User: The target is a flavodoxin, a small electron-transfer protein, from the Terrabacteria group.

Target sequence: MKNIVVYWSGTGNTEGIANLIAQDVNADIKFVGDASIEEVLTYDTIILGCPAMGAEELEDVLFKPFYEELIIKVSSQRIFLFGSYDWGDGEWMRQWADDVLAHGVTLTHDGLIVNGDTSAIDDFKYNDFIFEINK

Starting binder, a 63-residue minibinder: MSREERERERERALRKEAVRLIQEAGSDAEGIARVRAYAEEQGFSKKATSIAIWQAREFPNLQ

Backbone model:
Amino acid sequence: MKNIVVYWSGTGNTEGIANLIAQDVNADIKFVGDASIEEVLTYDTIILGCPAMGAEELEDVLFKPFYEELIIKVSSQRIFLFGSYDWGDGEWMRQWADDVLAHGVTLTHDGLIVNGDTSAIDDFKYNDFIFEINK
Amino acid sequence: MSREERERERERALRKEAVRLIQEAGSDAEGIARVRAYAEEQGFSKKATSIAIWQAREFPNLQ
Repeated sequence: MKNIVVYWSGTGNTEGIANLIAQDVNADIKFVGDASIEEVLTYDTIILGCPAMGAEELEDVLFKPFYEELIIKVSSQRIFLFGSYDWGDGEWMRQWADDVLAHGVTLTHDGLIVNGDTSAIDDFKYNDFIFEINK
Repeated sequence: MSREERERERERALRKEAVRLIQEAGSDAEGIARVRAYAEEQGFSKKATSIAIWQAREFPNLQ
């Protein structure tokens, strides 16, 4: 399995989580601004990270345009979602997962959400997420 | 001044300019485009630029 993490991060919380995931699943890792659609589509597993923004949306300068182009081109690649939030209960992740499914793309996990930085990671949820990637 | 302190100062300056450009533009899209052009000219990364735009839109009064 050739794995890649592609992420956007504002405060660094999602970046910290991205680094841990990449280490635990032996993935390449790229900030979204440095990633290319063509290169990312060469991977078997694409792990996308974006924090909850205001209004429960994806970051819209770099990440959302990248995601929108990527998701219409996914064919056999597995998609995993993660991100941090400071407020709410993960609505952005539910909406994001729904959008992936609406594109006809299979999700085996409904998205790893973390309320804060890496110190706030729930070990059971995190280990389940890593297990599903490594499966 | 250390490299880290100089870079933090540059990033604060970028955020201040991003606020100004976004507030002065006729649309949000035009403001974002101006910030990206300014940041590219000044040698900022895409990462620093996108964070500055996010901060300028969400927290325009933050120092």

What is the site like?

Expert: On the target, loops carrying Ser9 to Thr11, Met53 and Asp60 to Leu62 adjoin the strand residues Tyr7, Trp8 and Phe31 and the helical Glu15, Gly33 and Asp34. The site mixes nonpolar surface with acidic groups, and the binder faces it with its second and third helices. All structures and outcomes here are computed, so every claim about binding is a prediction, with no measurement behind it.

User: The first step is Ser50Phe in the binder's third helix. What happens?

Expert: Ser50 hydrogen-bonds to target Trp8 and rests against Trp8 and Leu62. With the mutation, predicted affinity decreases. Phenylalanine reaches target Val61 and Leu62 but gives up Trp8, while binder Ile53 loses target Val61. Binder Lys46 gains a hydrogen bond to the target's Gly33 backbone, apparently too little compensation. The starting design remains the running best.

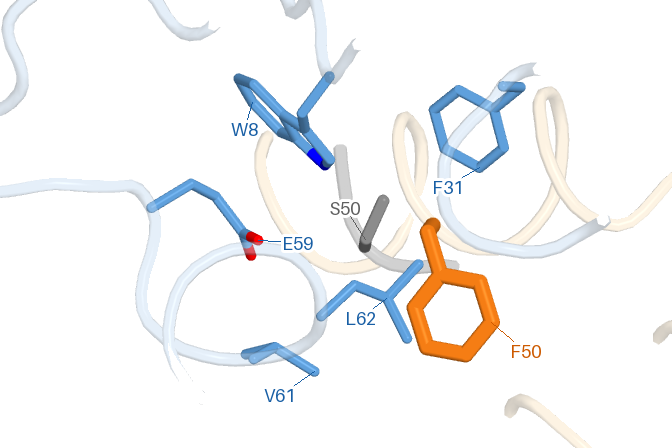
Ser50Phe near target Trp8, Val61 and Leu62, with the old side chain gray, the new one orange and target residues blue. Here and below, any dashes link polar atoms that lie close in one sampled model; the text counts only contacts that most of the models share.

User: What about Glu11Lys, in the first helix?

Expert: Glu11 has no lasting contact with the target. The modelled interaction gets weaker. Lysine makes no steady contact either, and binder Arg36 gains a hydrogen bond to the target's Val61 backbone, so the contacts don't explain the decline.

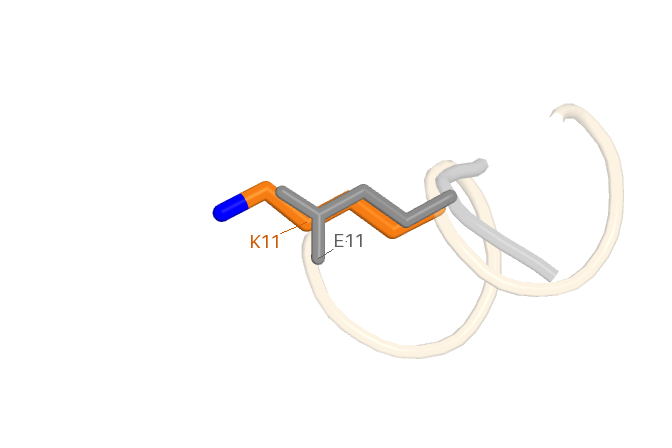
Glu11Lys, with no target residue close enough to draw.

User: And Tyr38His + Lys46Met?

Expert: Tyr38, in the second helix, is clear of the target, while Lys46, in the third, lies against target Gly33. Predicted binding is essentially unchanged. His38 stays clear, and Met46 touches target Leu62 as well as Gly33, without evident benefit. Neither mutation is kept.

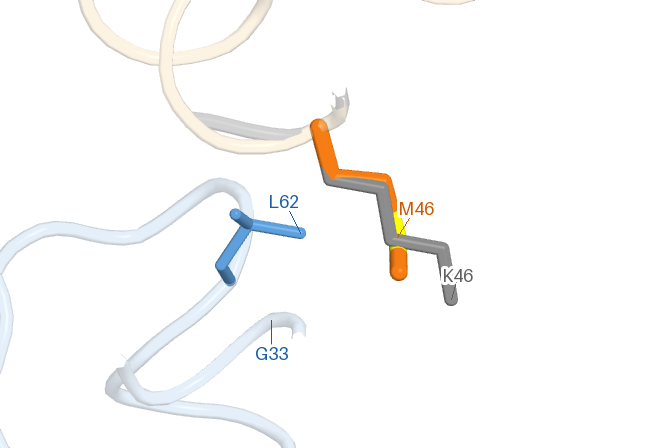
Lys46Met beside target Gly33 and Leu62.

User: What does Tyr38His do alone?

Expert: It replaces a ring that does not engage the target, and predicted affinity stays about level. Histidine is likewise out of contact. This suggests that the previous pair was not hiding two opposing effects.

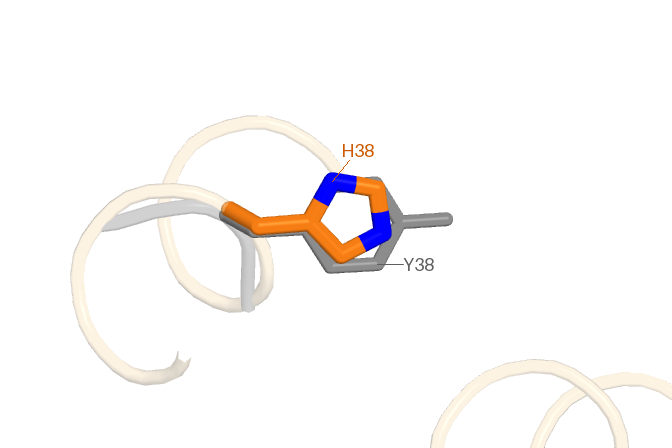
Tyr38His, with no target residue near enough to show.

User: How does Lys46Glu + Trp54Ile fare?

Expert: Lys46 meets target Gly33, and Trp54, also in the third helix, spreads across target Trp8, Gly10, Thr11 and Met53. The pair is predicted to destabilize the complex severely, and the binder can no longer be placed reliably. Isoleucine probably cannot cover what the broad indole does, and glutamate brings negative charge toward an acidic target. Either could be responsible.

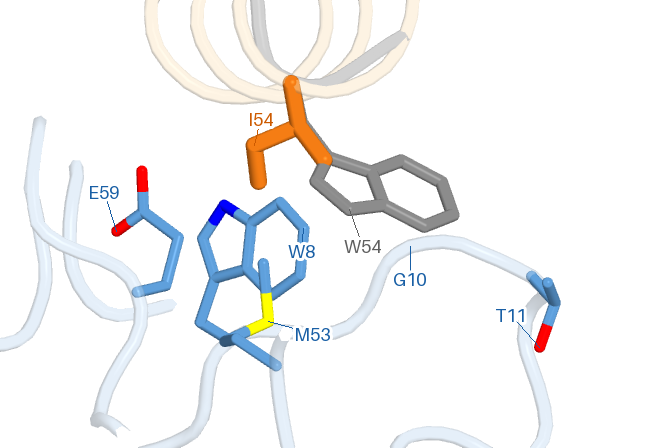
Trp54Ile laid onto the earlier design's pose, near target Trp8, Gly10, Thr11 and Met53.

User: What follows from Lys46Ser?

Expert: This removes the long, positive side chain next to target Gly33. The modelled interaction is about as strong as before. Serine only grazes target Phe31, Gly33, Asp34 and Leu62, so neither length nor positive charge seems essential here. The running best stays the same.

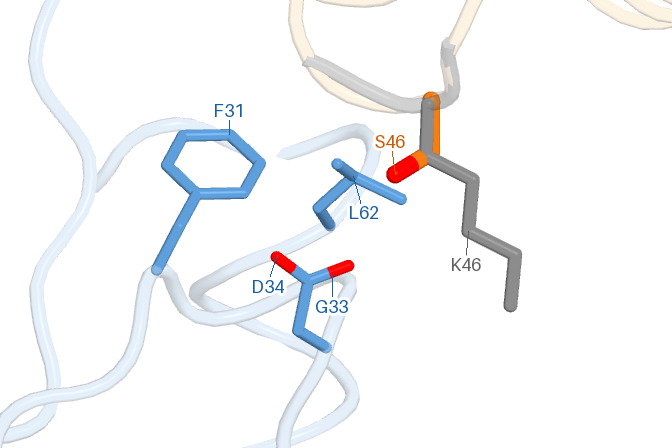
Lys46Ser near target Phe31, Gly33, Asp34 and Leu62.

User: Next comes Arg36Ile + Lys46Met.

Expert: Arg36, in the second helix, leans on target Val61, and Lys46 on target Gly33. Predicted affinity hardly moves. Ile36 just brushes Val61, Met46 settles against target Leu62, and binder Ile32 loses its contact with Val61. Simply making both positions nonpolar seems to gain nothing, and the pair is dropped.

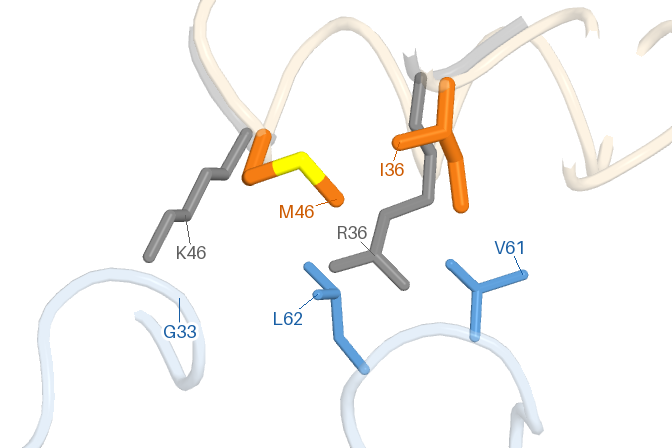
Arg36Ile + Lys46Met with target Gly33, Val61 and Leu62.

User: What about Ser50Phe + Ile53Trp?

Expert: Ser50 has its hydrogen bond to target Trp8 and touches Leu62, while Ile53, one helical turn along, contacts target Val61. Predicted binding is sharply reduced, and no trustworthy arrangement of the complex emerges. The result is worse than with Ser50Phe alone, suggesting that a second bulky ring overcrowds this face.

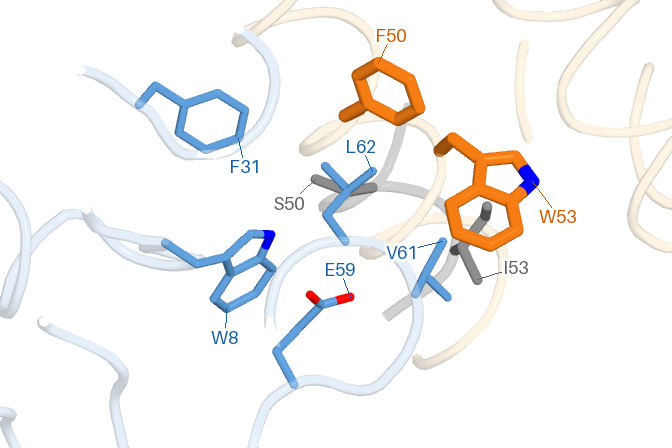
Ser50Phe + Ile53Trp near target Trp8, Phe31, Val61 and Leu62.

User: And Ile32Asn + Ile51Met?

Expert: Ile32, in the second helix, sits against target Val61. Ile51, in the third, skims target Trp8, Ser9 and Gly10. Together the mutations are expected to reduce affinity greatly, and the binder's position becomes uncertain. Polar asparagine is a poor partner for valine and might also unsettle the binder's helices, but its effect cannot be separated from methionine's.

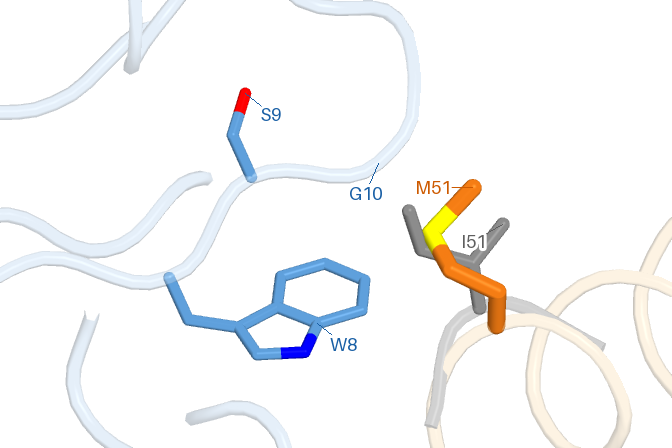
Ile51Met beside target Trp8, Ser9 and Gly10.

User: What happens with Lys46Glu + Arg57Asp?

Expert: Lys46 adjoins target Gly33, and Arg57, in the third helix, forms a salt bridge with target Asp60. The modelled interaction gets much weaker, with no dependable placement of the binder. Two positive charges become negative, and Asp57 would plausibly repel Asp60. The share due to Lys46Glu is again unknown.

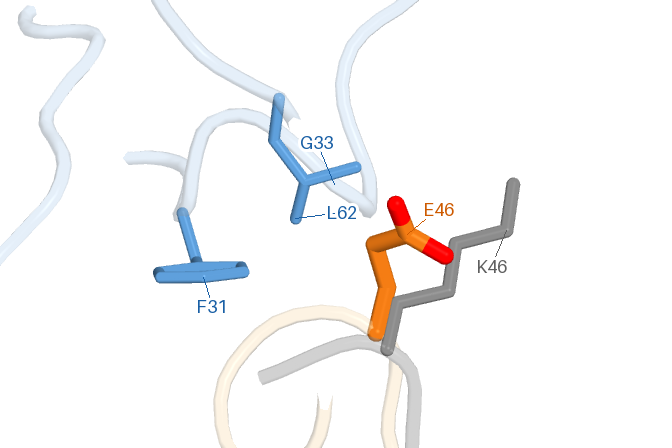
Lys46Glu laid onto the earlier design's pose, near target Phe31, Gly33 and Leu62.

User: How about Lys47Glu + Ile51Val?

Expert: Lys47, in the third helix, makes a salt bridge with target Glu15 and lies along Phe31. Ile51 lightly touches target Trp8, Ser9 and Gly10. Predicted affinity decreases steeply. Glu47 keeps the Phe31 contact but puts its negative charge near Glu15, while Val51 retains the same light contacts. Repulsion is the likelier cause, though the mutations come together.

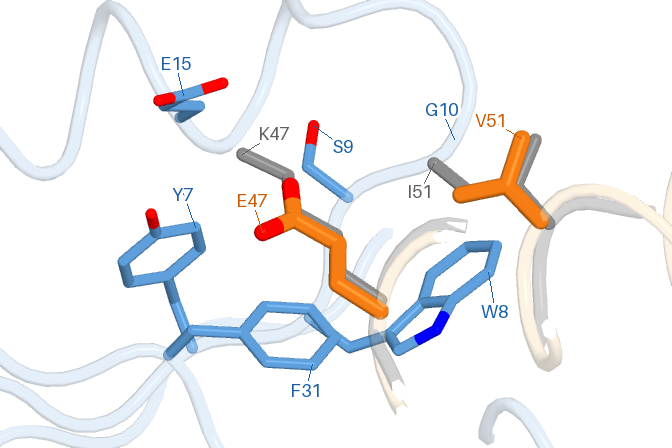
Lys47Glu + Ile51Val with target Trp8, Ser9, Gly10, Glu15 and Phe31.

User: What does Arg36Phe do?

Expert: Arg36 rests on target Val61. This mutation is predicted to stabilize the complex, and the variant becomes the running best. Phenylalanine covers both target Val61 and Leu62, and binder Lys47 gains a hydrogen bond to target Tyr7. A broad ring probably spans this nonpolar patch in a way that the shorter isoleucine tried earlier does not.

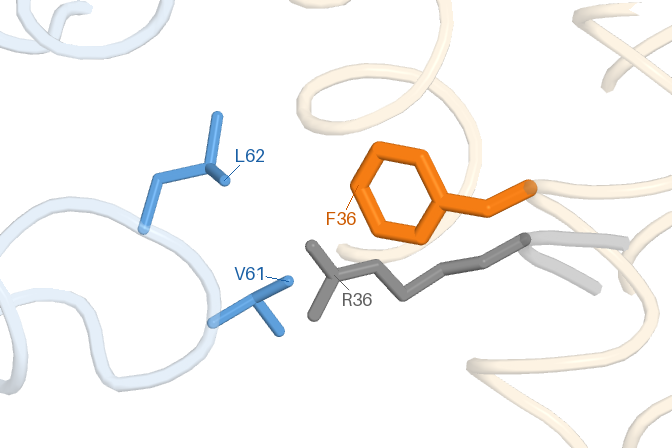
Arg36Phe beside target Val61 and Leu62.

User: With Phe36 in place, what about Arg57Gln?

Expert: Arg57 pairs with target Asp60. On replacing it, predicted binding is reduced. Glutamine is polar but shorter and uncharged, and it holds no lasting contact with the target. The salt bridge therefore appears to contribute, and arginine stays.

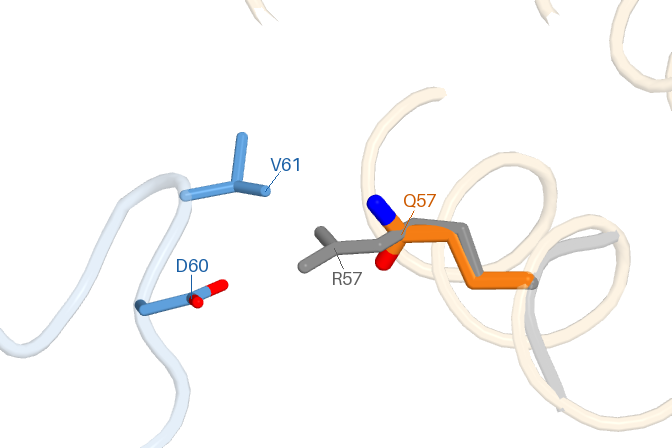
Arg57Gln near target Asp60 and Val61.

User: And Tyr38His on this running best?

Expert: Tyr38 still has no partner on the target. There is no appreciable change in predicted affinity. Histidine finds no partner either, matching the earlier result, and tyrosine is retained.

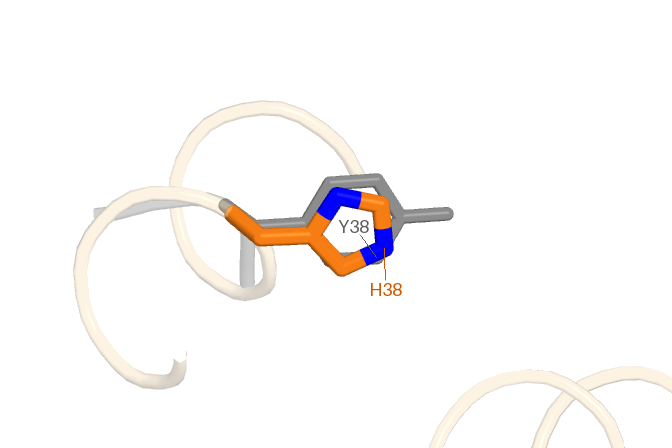
Tyr38His, with no target residue within drawing range.

User: What comes of Asp28Glu + Lys46Met?

Expert: Asp28, in the second helix, makes no steady target contact, and Lys46 touches target Gly33. The pair is expected to enhance affinity, and both mutations join Phe36 in the running best. Met46 contacts target Gly33 and Leu62, Glu28 stays off the target, and binder Ile53 loses target Val61. Methionine may complement Phe36 around Leu62. However, it brought no gain in earlier combinations and Asp28Glu is untested alone, so neither can take the credit.

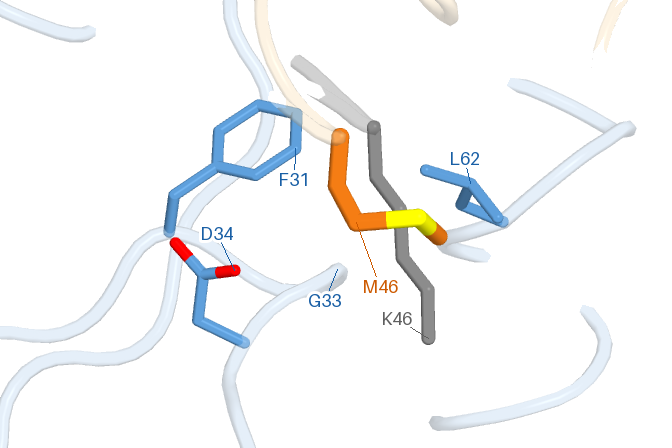
Lys46Met near target Phe31, Gly33, Asp34 and Leu62.

User: How does Ile32Leu + Ile51Leu fare?

Expert: Ile32 contacts target Val61, while Ile51 just reaches target Ser9 and Gly10. The modelled interaction gets weaker, so both isoleucines stay. Leu32 still meets Val61, and Leu51 sits more firmly against Gly10. These contacts don't account for the loss, though altered branching might disturb the fit.

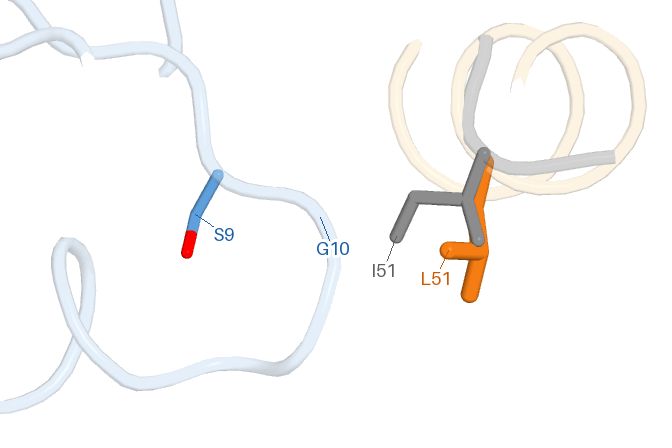
Ile51Leu beside target Ser9 and Gly10.

User: What about Ile32Met + Lys47Glu?

Expert: Ile32 lies against target Val61. Lys47 now hydrogen-bonds to target Tyr7, besides bridging to Glu15 and touching Phe31. Predicted binding is greatly reduced. Glu47 keeps Phe31 but loses the hydrogen bond and faces Glu15 with a like charge. Met32 only brushes Val61, binder Phe36 loses target Leu62, and binder Ile53 regains Val61. Both pairs containing Lys47Glu fare badly, which points to repulsion, although poorer nonpolar contact may add to it here.

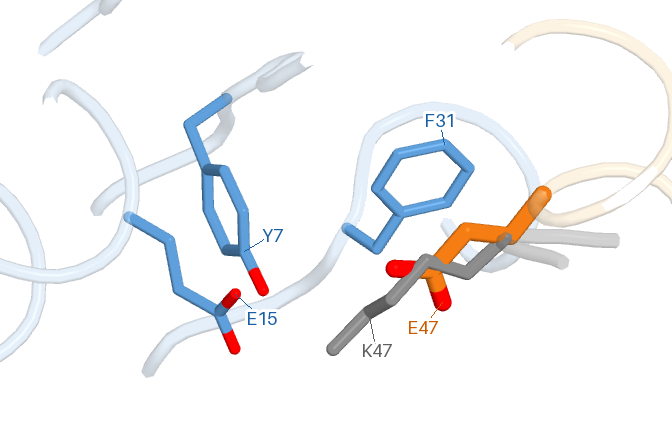
Lys47Glu with target Tyr7, Glu15 and Phe31.

User: And Ser50Phe + Trp54Leu?

Expert: Ser50 hydrogen-bonds to target Trp8 and touches Leu62, and Trp54 covers target Trp8, Gly10, Thr11 and Met53. These mutations are predicted to destabilize the complex heavily, leaving no credible binding geometry. Ser50Phe is already unfavorable alone in the starting design, and shrinking Trp54 probably removes further support around Trp8. Neither is kept.

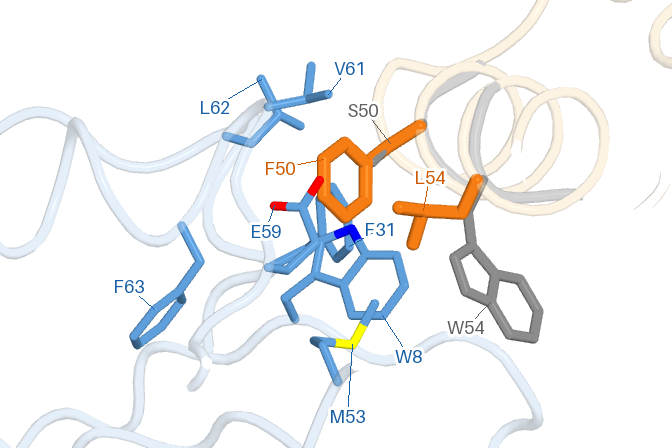
Ser50Phe + Trp54Leu laid onto the earlier design's pose, near target Trp8, Met53, Val61 and Leu62.

User: Which design is best overall?

Expert: It is the one carrying Asp28Glu + Arg36Phe + Lys46Met. Its predicted binding is much improved over the start, and its interface is modelled with confidence.

Final sequence: MSREERERERERALRKEAVRLIQEAGSEAEGIARVFAYAEEQGFSMKATSIAIWQAREFPNLQ

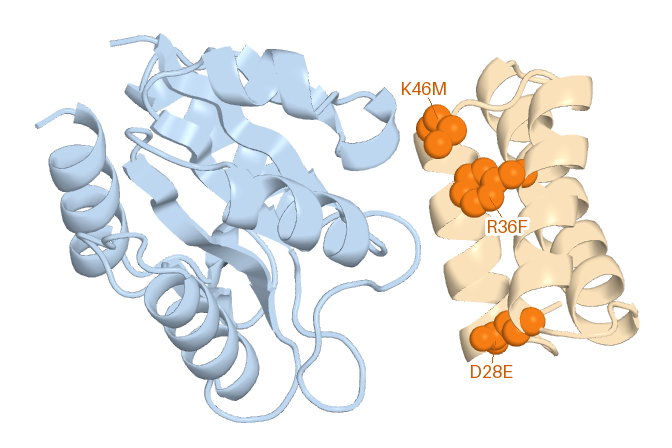
The whole final complex, with the target pale blue, the binder pale orange and side chains that differ from the start as orange spheres.

User: So what does this target want from a binder?

Expert: The predictions favor nonpolar cover for target Val61 and Leu62, with isoleucine at binder position 32 and a phenylalanine ring at 36. Methionine at 46 also reaches Leu62, though that position tolerates other side chains and its gain appears only alongside Glu28 and Phe36.

Around target Trp8, they favor a small hydrogen-bonding serine at binder position 50 and a broad tryptophan at 54, although Trp54 is only ever replaced in combination. They also favor positive charges opposite the target's acids, with binder Lys47 at Glu15 and binder Arg57 at Asp60.

The changes to avoid, by these predictions, are acidic residues at binder positions 47 or 57, loss of the charge at 57, bulky rings at 50 alone or with 53, and smaller aliphatic side chains at 54. Glutamate at 46 and replacements for Ile32 or Ile51 are suspect, but appear only in pairs. Away from the interface, histidine at 38 makes little difference, while lysine at 11 lowers predicted affinity, so even positions without contacts deserve checking.